The starting design is an antibody Fv set against two helices and the neighbouring loops of a DUF982 domain-containing protein from an unclassified Mesorhizobium. All structures and outcomes here are computed, and no affinity has been measured.

Target sequence: MTALRRFERPVVVRVGRHSTERIVFDVNEAANILLRDLHRQTERRRVAMDACLQVLRGEAHPPAARRAFVAAALEPKILRSD

Starting design: VH: QVQLVQSGAEVKKPGSSVKVSCKASGGSINDFAVSWVRQAPGQGLEWMGWIFRYTGSTNYAQKFQGRVIITADESSNTAYMELNSLKSEDTAVYYCAKMNFGFFRDPSGNYLEGLDIWGQGTMVTVSS VL: DIVLTQTPLSLPVSLGDQASISCRSSQSLEDIPFLTSLHWYLQKPGQSPKLLIYKVSNRFSGVPDRFSGSGSGTDFTLKISRVEAEDLGVYFCSQDLLLKPITFGAGTKLELK

Predicted structure:
Amino acid sequence: MTALRRFERPVVVRVGRHSTERIVFDVNEAANILLRDLHRQTERRRVAMDACLQVLRGEAHPPAARRAFVAAALEPKILRSD
Amino acid sequence: QVQLVQSGAEVKKPGSSVKVSCKASGGSINDFAVSWVRQAPGQGLEWMGWIFRYTGSTNYAQKFQGRVIITADESSNTAYMELNSLKSEDTAVYYCAKMNFGFFRDPSGNYLEGLDIWGQGTMVTVSS
Amino acid sequence: DIVLTQTPLSLPVSLGDQASISCRSSQSLEDIPFLTSLHWYLQKPGQSPKLLIYKVSNRFSGVPDRFSGSGSGTDFTLKISRVEAEDLGVYFCSQDLLLKPITFGAGTKLELK
């Protein structure tokens, strides 16, 4: 079931040059945002991507990836709600 | 629209090494893992390993552990596979392929997985 | 390693026939990542493999709807409803479960009678 990749509570971020709101329901969308919408290479982004990959490969569960993604989203101040 | 172009055929002696390149265009090598798969003449497909440049993570098939080194260079947008201590059994066509972990949706909304784009293959012949 | 066993290894057909290719895994593919990562590839003579179907039943972009995939657990099937000349070649199933190496079936050669 896709629920094993879903966050218990979605993360809301604003991304892109028009500050478009996106509601992030799962690890897949978090990984997409890390690839497409965060411009600066940082250690938090690398850690967040690795956490997402671990969930997608079944090595970890979504809460750890969610926390790492939230931490990465705080650096460029795109986090709206967690 | 991503394309993968591999380096040319090589003839090698037993005990030597080969390094095959795989240059990406139409997309960044950071955005996907690059998987390496080989095919001996008349045989099936054998996975060797992958690299995900974004995280620096690699994964190698047990059979090749210790003999294969997979790297990627973002500035040249190129992945490499180096196979050491070559034997005649290593004679094969070597493919690179774009590996999807489900980061992107296809037009139907499904997260894409699998090896969707393949290089043209590089023949490596190992003979004395 | 997960072993994928394809049957048949050679499948002679006439154009217009229905074809069915089986892939059986040595372990259940359902229990770990919840979306079965069983894929099908076609390798035409002299070409690189091409992705046909991913995650059991999802047709890759540009793949005709005469191709369908199904199955669960250990048993998976690729069907071609009406074989055309461009469908000839070798079909491989593949899996990429977490922590296990990617593996391929031995291939099924679809060829004219």

Binder residues carry H: or L: for the heavy or light chain, and residues without a prefix belong to the target. Numbering is sequential along each chain rather than following an antibody scheme.

CDR-H3 lies along the target helix running through Asn28 to Arg36. H:Phe103 and H:Phe104 meet around Leu35, H:Phe101 reaches Leu53 on the other helix, and H:Arg105, H:Tyr111 and H:Glu113 make polar contacts with Glu29, Asp26 and Arg5. CDR-H2 covers Met49, CDR-L3 sits by Arg57 to Glu59, and CDR-L1 touches the target's N-terminus. Each variant is built on and compared with the best design so far, the incumbent.

## Variant 1: H:Tyr54

The first mutation is phenylalanine in place of H:Tyr54, and the result is predicted to be a tighter binder than the incumbent. This CDR-H2 tyrosine rests against Leu35 and Met49 and hydrogen bonds to the backbone of Leu34. Phenylalanine gives up the bond, keeps both nonpolar contacts and adds one with Arg45, while H:Phe103 slips off Leu35.

A buried hydroxyl has to repay the cost of leaving water, and in these largely greasy surroundings its bond may not cover that cost. H:Phe54 is carried forward.

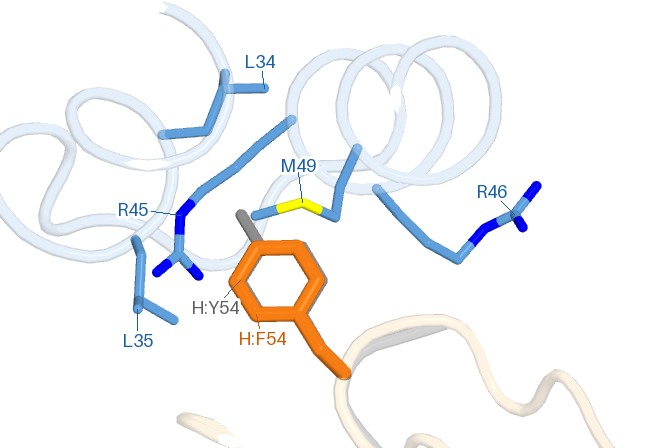
Phenylalanine (new side chain, orange) in place of H:Tyr54 (old side chain, gray), with target residues Leu34, Leu35, Arg45 and Met49 in blue. Only one of the repeated predictions is pictured each time, with dashes for its possible hydrogen bonds; the description keeps to bonds found in a majority of the models.

## Variant 2: H:Ser57 and H:Glu113

With aspartate in place of H:Ser57 and tyrosine in place of H:Glu113, the Fv is expected to bind about as strongly as the incumbent. The CDR-H2 serine only grazes Asp50 and Leu53. Aspartate contacts Leu53 and forms a salt bridge with Arg57, but also brings its negative charge close to Asp50.

In CDR-H3, the tyrosine trades the glutamate's salt bridge with Arg5 for a hydrogen bond to Asn28, and L:Asp31 pairs with Arg5 instead. Gains and losses plausibly cancel, and neither mutation is kept.

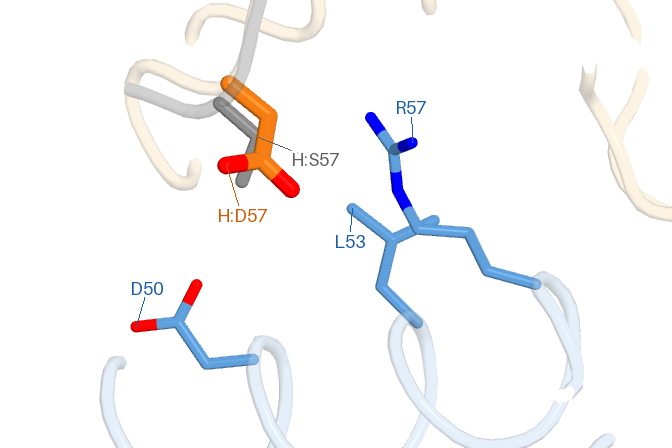
Aspartate in place of H:Ser57, with Asp50, Leu53 and Arg57.

## Variant 3: H:Gly102

Swap in glutamine in place of H:Gly102 and the Fv ends up a far weaker binder in the prediction. The glycine sits between two CDR-H3 phenylalanines and hydrogen bonds to Asn28 through its backbone. The variant cannot be placed reliably on the target, so there are no new contacts to read. Glycine takes little room and allows backbone angles that other residues resist, and either property could matter here.

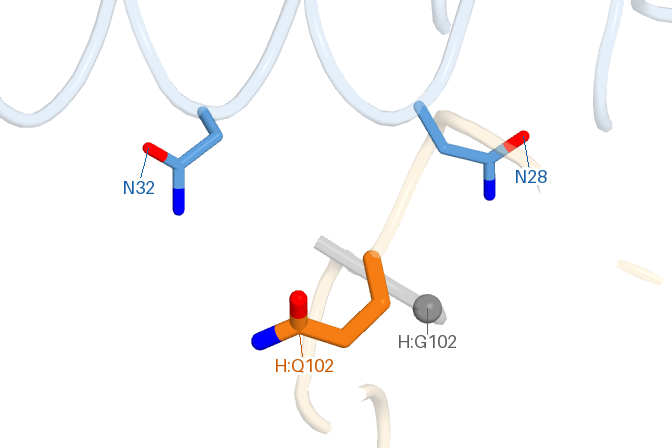
Glutamine in place of H:Gly102, laid onto the earlier design's pose beside Asn28 and Asn32.

## Variant 4: H:Phe103

Next comes tyrosine in place of H:Phe103, which gives a much looser predicted binder than the incumbent. The phenylalanine spans both helices, touching Ala31, Met49 and Leu56, while its backbone bonds to Asn32. Tyrosine keeps those side-chain contacts and adds Leu35, but the Fv moves on the target. The Asn32 bond is lost, along with the one from H:Tyr111 to Asp26.

The likely reading is that this hydrophobic pocket has no good place for a hydroxyl, and that accommodating one pulls the loop away from its polar partners.

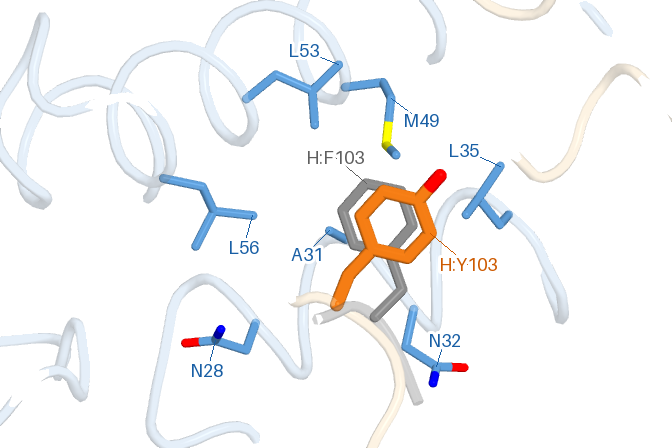
Tyrosine in place of H:Phe103, among Ala31, Asn32, Leu35, Met49 and Leu56.

## Variant 5: H:Phe101

If the Fv carries valine in place of H:Phe101, it is predicted to bind far less strongly. The ring lies against Leu53, whereas valine loses that contact and only brushes Leu56. New contacts from H:Phe103 to Leu35 and from L:Leu97 to Arg57 do not make up for it. Hydrophobicity alone seems insufficient, since a short, branched side chain cannot cover the same surface.

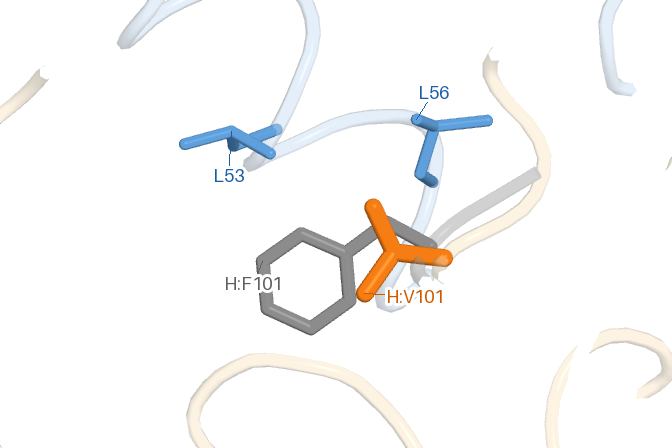
Valine in place of H:Phe101, with Leu53 and Leu56.

## Variant 6: H:Gly102

Put alanine in place of H:Gly102 and the modelled binding ends up far weaker. No dependable bound arrangement emerges, so the fate of the backbone bond to Asn28 is unknown. Alanine adds only a methyl group, which suggests that glutamine's length and polarity are not the whole problem. The loop may rely on a conformation that comes most easily to glycine.

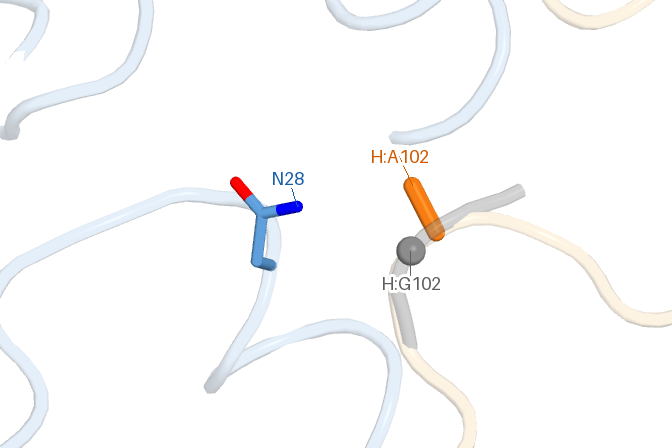
Alanine in place of H:Gly102, near Asn28.

## Variant 7: H:Ser57 and H:Tyr111

This variant combines threonine in place of H:Ser57 with glycine in place of H:Tyr111, and it is computed to be a much looser binder than the incumbent. The serine has only glancing contacts, while the tyrosine leans on Asn28 and hydrogen bonds to Asp26 and Glu29. The variant's position on the target is too uncertain to interpret. Removing the tyrosine is the more obvious suspect, but the pairing does not isolate it.

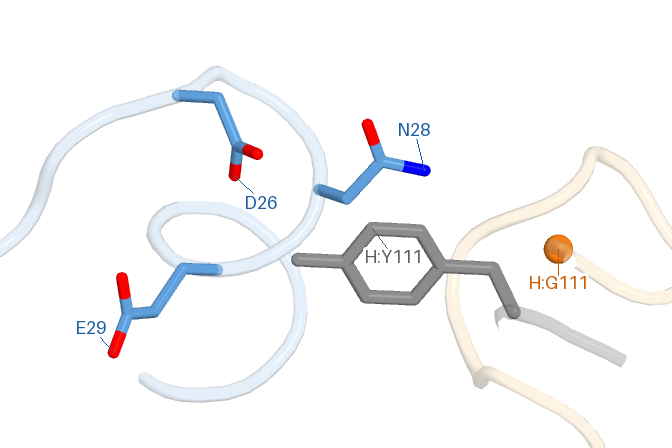
Glycine in place of H:Tyr111, with Asp26, Asn28 and Glu29.

## Variant 8: L:Asp31 and L:Ile32

Given isoleucine in place of L:Asp31 and glutamate in place of L:Ile32, the Fv is predicted to bind more strongly. Neither original CDR-L1 residue has a consistent contact with the target. The new isoleucine skims Leu4 and Arg5, while the glutamate settles against Thr2 and Leu4 and hydrogen bonds to Thr2 and the backbone of Ala3. H:Phe103 also regains Leu35.

An N-terminal loop exposes backbone NH groups, which are natural partners for a carboxylate. That makes the glutamate an appealing explanation, though the credit belongs to the pair. Both mutations are carried forward.

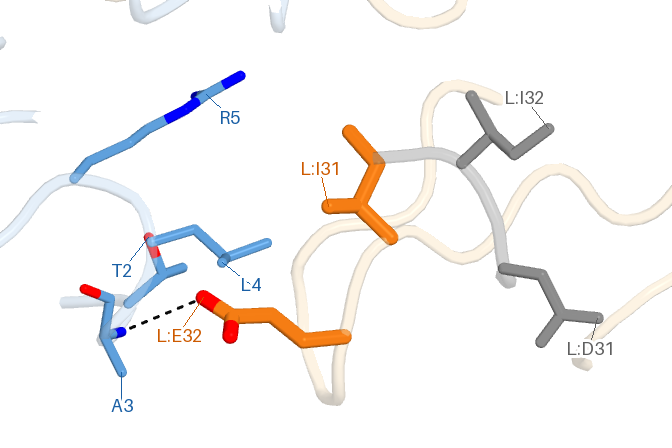
Isoleucine in place of L:Asp31 and glutamate in place of L:Ile32, with the old binder laid onto the new pose beside Thr2, Ala3, Leu4 and Arg5.

## Variant 9: H:Thr55 and L:Ile31

Swap in arginine in place of H:Thr55 and phenylalanine in place of L:Ile31, and the expected result is a far weaker binder. The CDR-H2 threonine fits against Met49 and Asp50. Arginine makes a salt bridge with Asp50 but gives up Met49, and the framework residue H:Glu74 loses its hydrogen bond to Gln41.

The phenylalanine leaves Leu4 and Arg5 for a faint contact with Gly58, and neighbouring L:Glu32 loses its packing against Thr2 and its bond to Ala3. Either mutation could be responsible, and the new salt bridge does not rescue the combination.

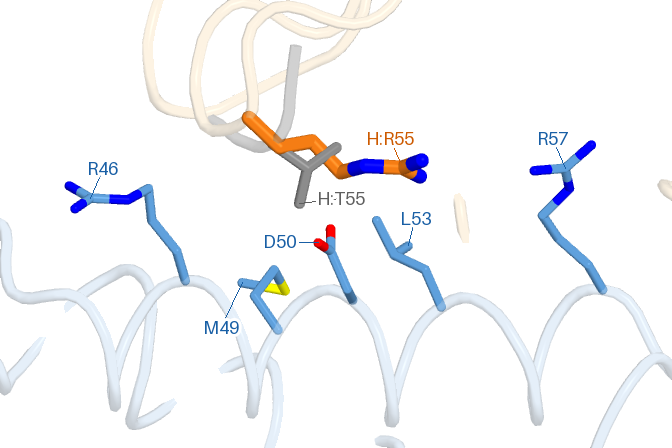
Arginine in place of H:Thr55, with Met49, Asp50, Leu53 and Arg57.

## Variant 10: L:Leu98

Here the mutation is glutamate in place of L:Leu98, and the prediction is a much looser binder than the incumbent. This CDR-L3 leucine lies against Arg57, so an acid might seem a natural partner. Yet the glutamate finds no lasting contact, the Fv repositions, and the salt bridge from H:Glu113 to Arg5 disappears. Arginine has a long hydrocarbon stem as well as a charged tip, and this position probably serves as nonpolar cover for it.

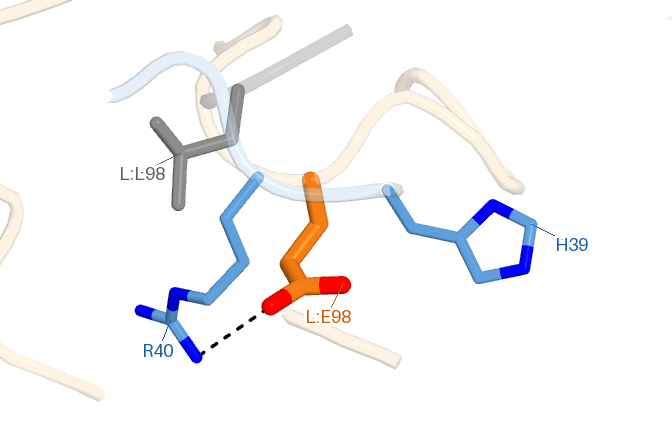
Glutamate in place of L:Leu98, with the old binder laid onto the new pose and His39 and Arg40 drawn.

## Variant 11: L:Leu35

With histidine in place of L:Leu35, the Fv is predicted to bind about as strongly as before. The CDR-L1 leucine rests against Thr2 and Arg5. Histidine replaces that packing with a hydrogen bond to Arg5, and L:Leu98 picks up Gly58. This spot appears to accept either kind of contact, and the incumbent stays.

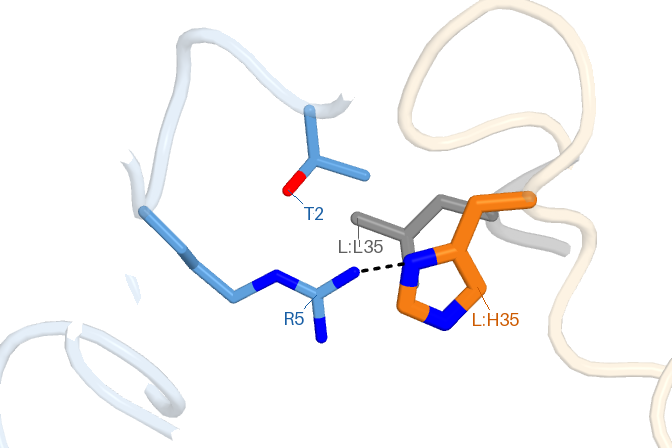
Histidine in place of L:Leu35, beside Thr2 and Arg5.

## Variant 12: H:Gly102 and L:Leu99

Introduce threonine in place of H:Gly102 and tryptophan in place of L:Leu99, and the Fv ends up far weaker in computed binding. In the incumbent, the glycine bonds to Asn28 and the CDR-L3 leucine lies against Arg57. The variant yields no trustworthy complex. Given the glutamine and alanine results, losing the glycine could be enough, so this says little about the tryptophan.

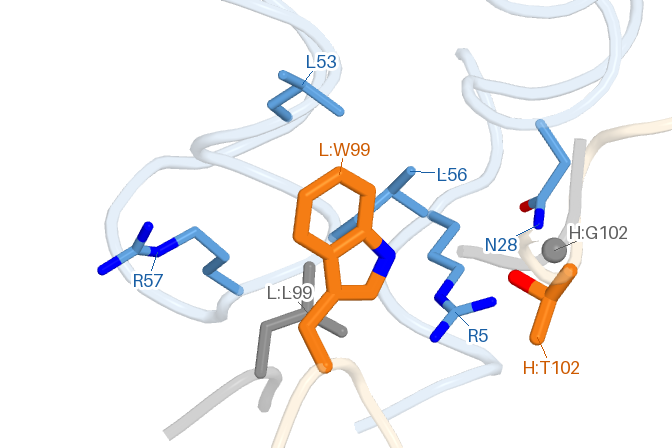
Threonine in place of H:Gly102 and tryptophan in place of L:Leu99, with Arg5, Asn28, Leu53, Leu56 and Arg57.

## Variant 13: H:Phe103

The mutation under test is asparagine in place of H:Phe103, and it gives a much looser binder in the model. The ring now contacts Ala31, Leu35, Met49 and Leu56, and without it the binding mode is unresolved. A small amide would presumably leave that pocket underfilled and its own polar groups unsatisfied. Together with the tyrosine result, this points to a need for bulk without polarity.

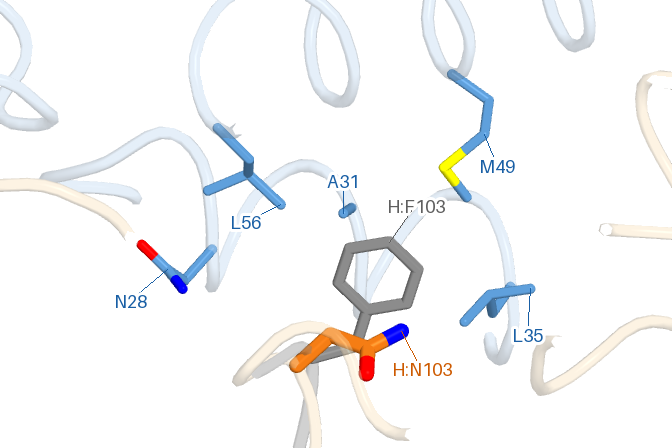
Asparagine in place of H:Phe103, laid onto the earlier design's pose among Ala31, Leu35, Met49 and Leu56.

## Variant 14: H:Tyr111 and L:Leu99

If the Fv has glycine in place of H:Tyr111 and methionine in place of L:Leu99, it is expected to bind far less strongly. Methionine preserves the leucine's contact with Arg57. Glycine, however, retains neither the tyrosine's hydrogen bond to Asp26 nor its packing against Asp26 and Asn28.

Both variants lacking this tyrosine fare badly, with different accompanying mutations. That suggests it matters, although it is never changed alone.

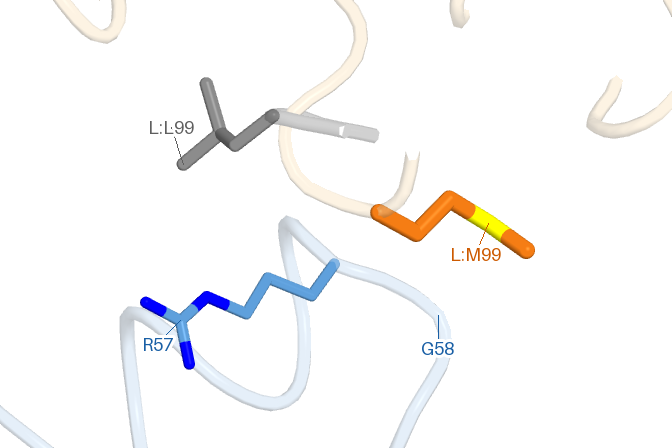
Methionine in place of L:Leu99, with the old binder laid onto the new pose beside Arg57 and Gly58.

## Variant 15: L:Pro101

Swap in serine in place of L:Pro101 and the Fv ends up a stronger predicted binder. Neither residue has a regular contact with the target, but the CDR-L3 neighbours gain some. The backbone of L:Leu99 now hydrogen bonds to Arg57, and L:Lys100 bonds to the backbone of Arg57 and forms a salt bridge with Glu59.

Proline restricts the backbone, so replacing it plausibly lets the loop settle against the end of the helix. L:Ser101 is carried forward.

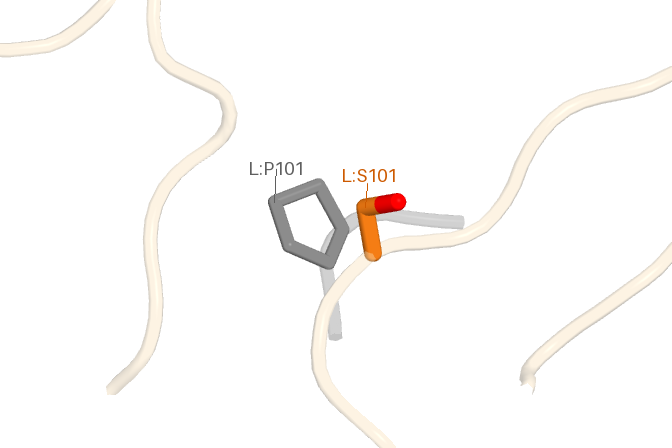
Serine in place of L:Pro101, with no target residue close enough to be drawn.

## Variant 16: H:Thr55

This time it is tryptophan in place of H:Thr55, and the result is predicted to be a looser binder than the incumbent. The indole hydrogen bonds to Asp50 and spreads over Asp50, Leu53 and Arg57. However, the threonine's contact with Met49 goes, H:Asp31 leaves Leu35, and H:Glu74 loses Gln41.

The arginine variant also gives up Met49 and Gln41, so a large side chain here may unseat the surrounding heavy-chain surface.

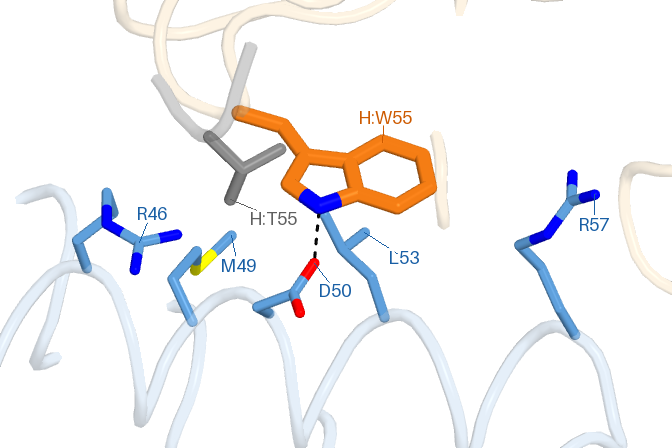
Tryptophan in place of H:Thr55, with Met49, Asp50, Leu53 and Arg57.

## Variant 17: H:Gly102

With histidine in place of H:Gly102, the Fv is modelled to bind less strongly. Histidine keeps the backbone bond to Asn28 and adds packing and a hydrogen bond with Arg5. Further along the loop, H:Phe104 loses Arg36 and H:Tyr111 lets go of Asp26.

The drop is milder than with alanine or glutamine, so size alone cannot explain this position. A side chain probably disturbs the loop, with histidine recovering part of the cost through Arg5.

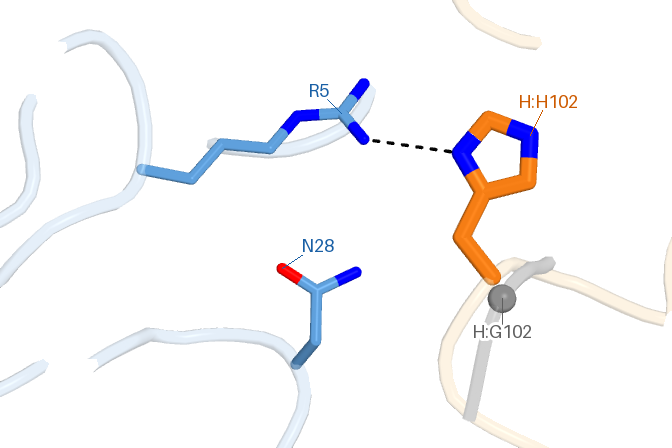
Histidine in place of H:Gly102, with Arg5 and Asn28.

## What this target wants

The best design overall is variant 15, which is predicted to bind far more strongly than the start and has a confidently modelled interface. It carries H:Phe54, L:Ile31, L:Glu32 and L:Ser101.

Final design: VH: QVQLVQSGAEVKKPGSSVKVSCKASGGSINDFAVSWVRQAPGQGLEWMGWIFRFTGSTNYAQKFQGRVIITADESSNTAYMELNSLKSEDTAVYYCAKMNFGFFRDPSGNYLEGLDIWGQGTMVTVSS VL: DIVLTQTPLSLPVSLGDQASISCRSSQSLEIEPFLTSLHWYLQKPGQSPKLLIYKVSNRFSGVPDRFSGSGSGTDFTLKISRVEAEDLGVYFCSQDLLLKSITFGAGTKLELK

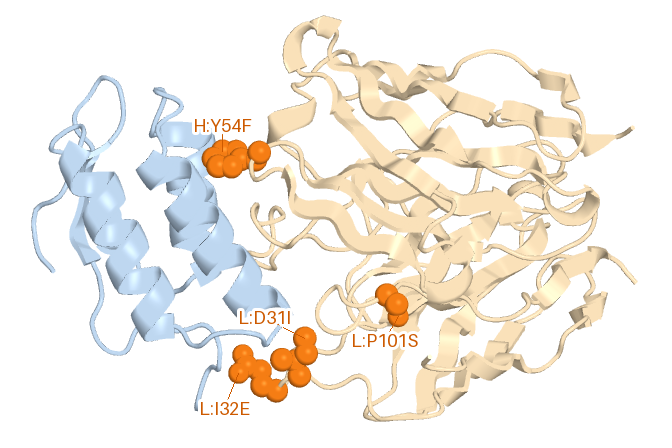
The whole final complex, with the target in pale blue, the binder in pale orange and the side chains that differ from the start as orange spheres.

The predictions favor large nonpolar rings on the hydrophobic surface formed by the two helices. H:Phe103 fills the space among Ala31, Leu35, Met49 and Leu56, H:Phe101 covers Leu53, and H:Phe54 lies against Leu34, Leu35, Arg45 and Met49. They also favor glycine at H:102, a compact residue at H:55 and probably tyrosine at H:111. H:Phe104 and the salt bridge from H:Arg105 to Glu29 persist but are untested.

On the light chain, the preference is for leucine at L:98 against Arg57 and for serine over proline at L:101, with L:Lys100 reaching Glu59. The L:Ile31 and L:Glu32 pair suits the target's N-terminus, where the glutamate bonds to the backbone of Leu4 in the final model.

The predictions argue against hydroxyls on the rings at H:54 and H:103, small replacements at H:101 or H:103, side chains at H:102, bulk at H:55 and an acid at L:98. A new hydrogen bond or salt bridge is no guarantee of better predicted binding here, so check what the neighbouring residues give up to make it.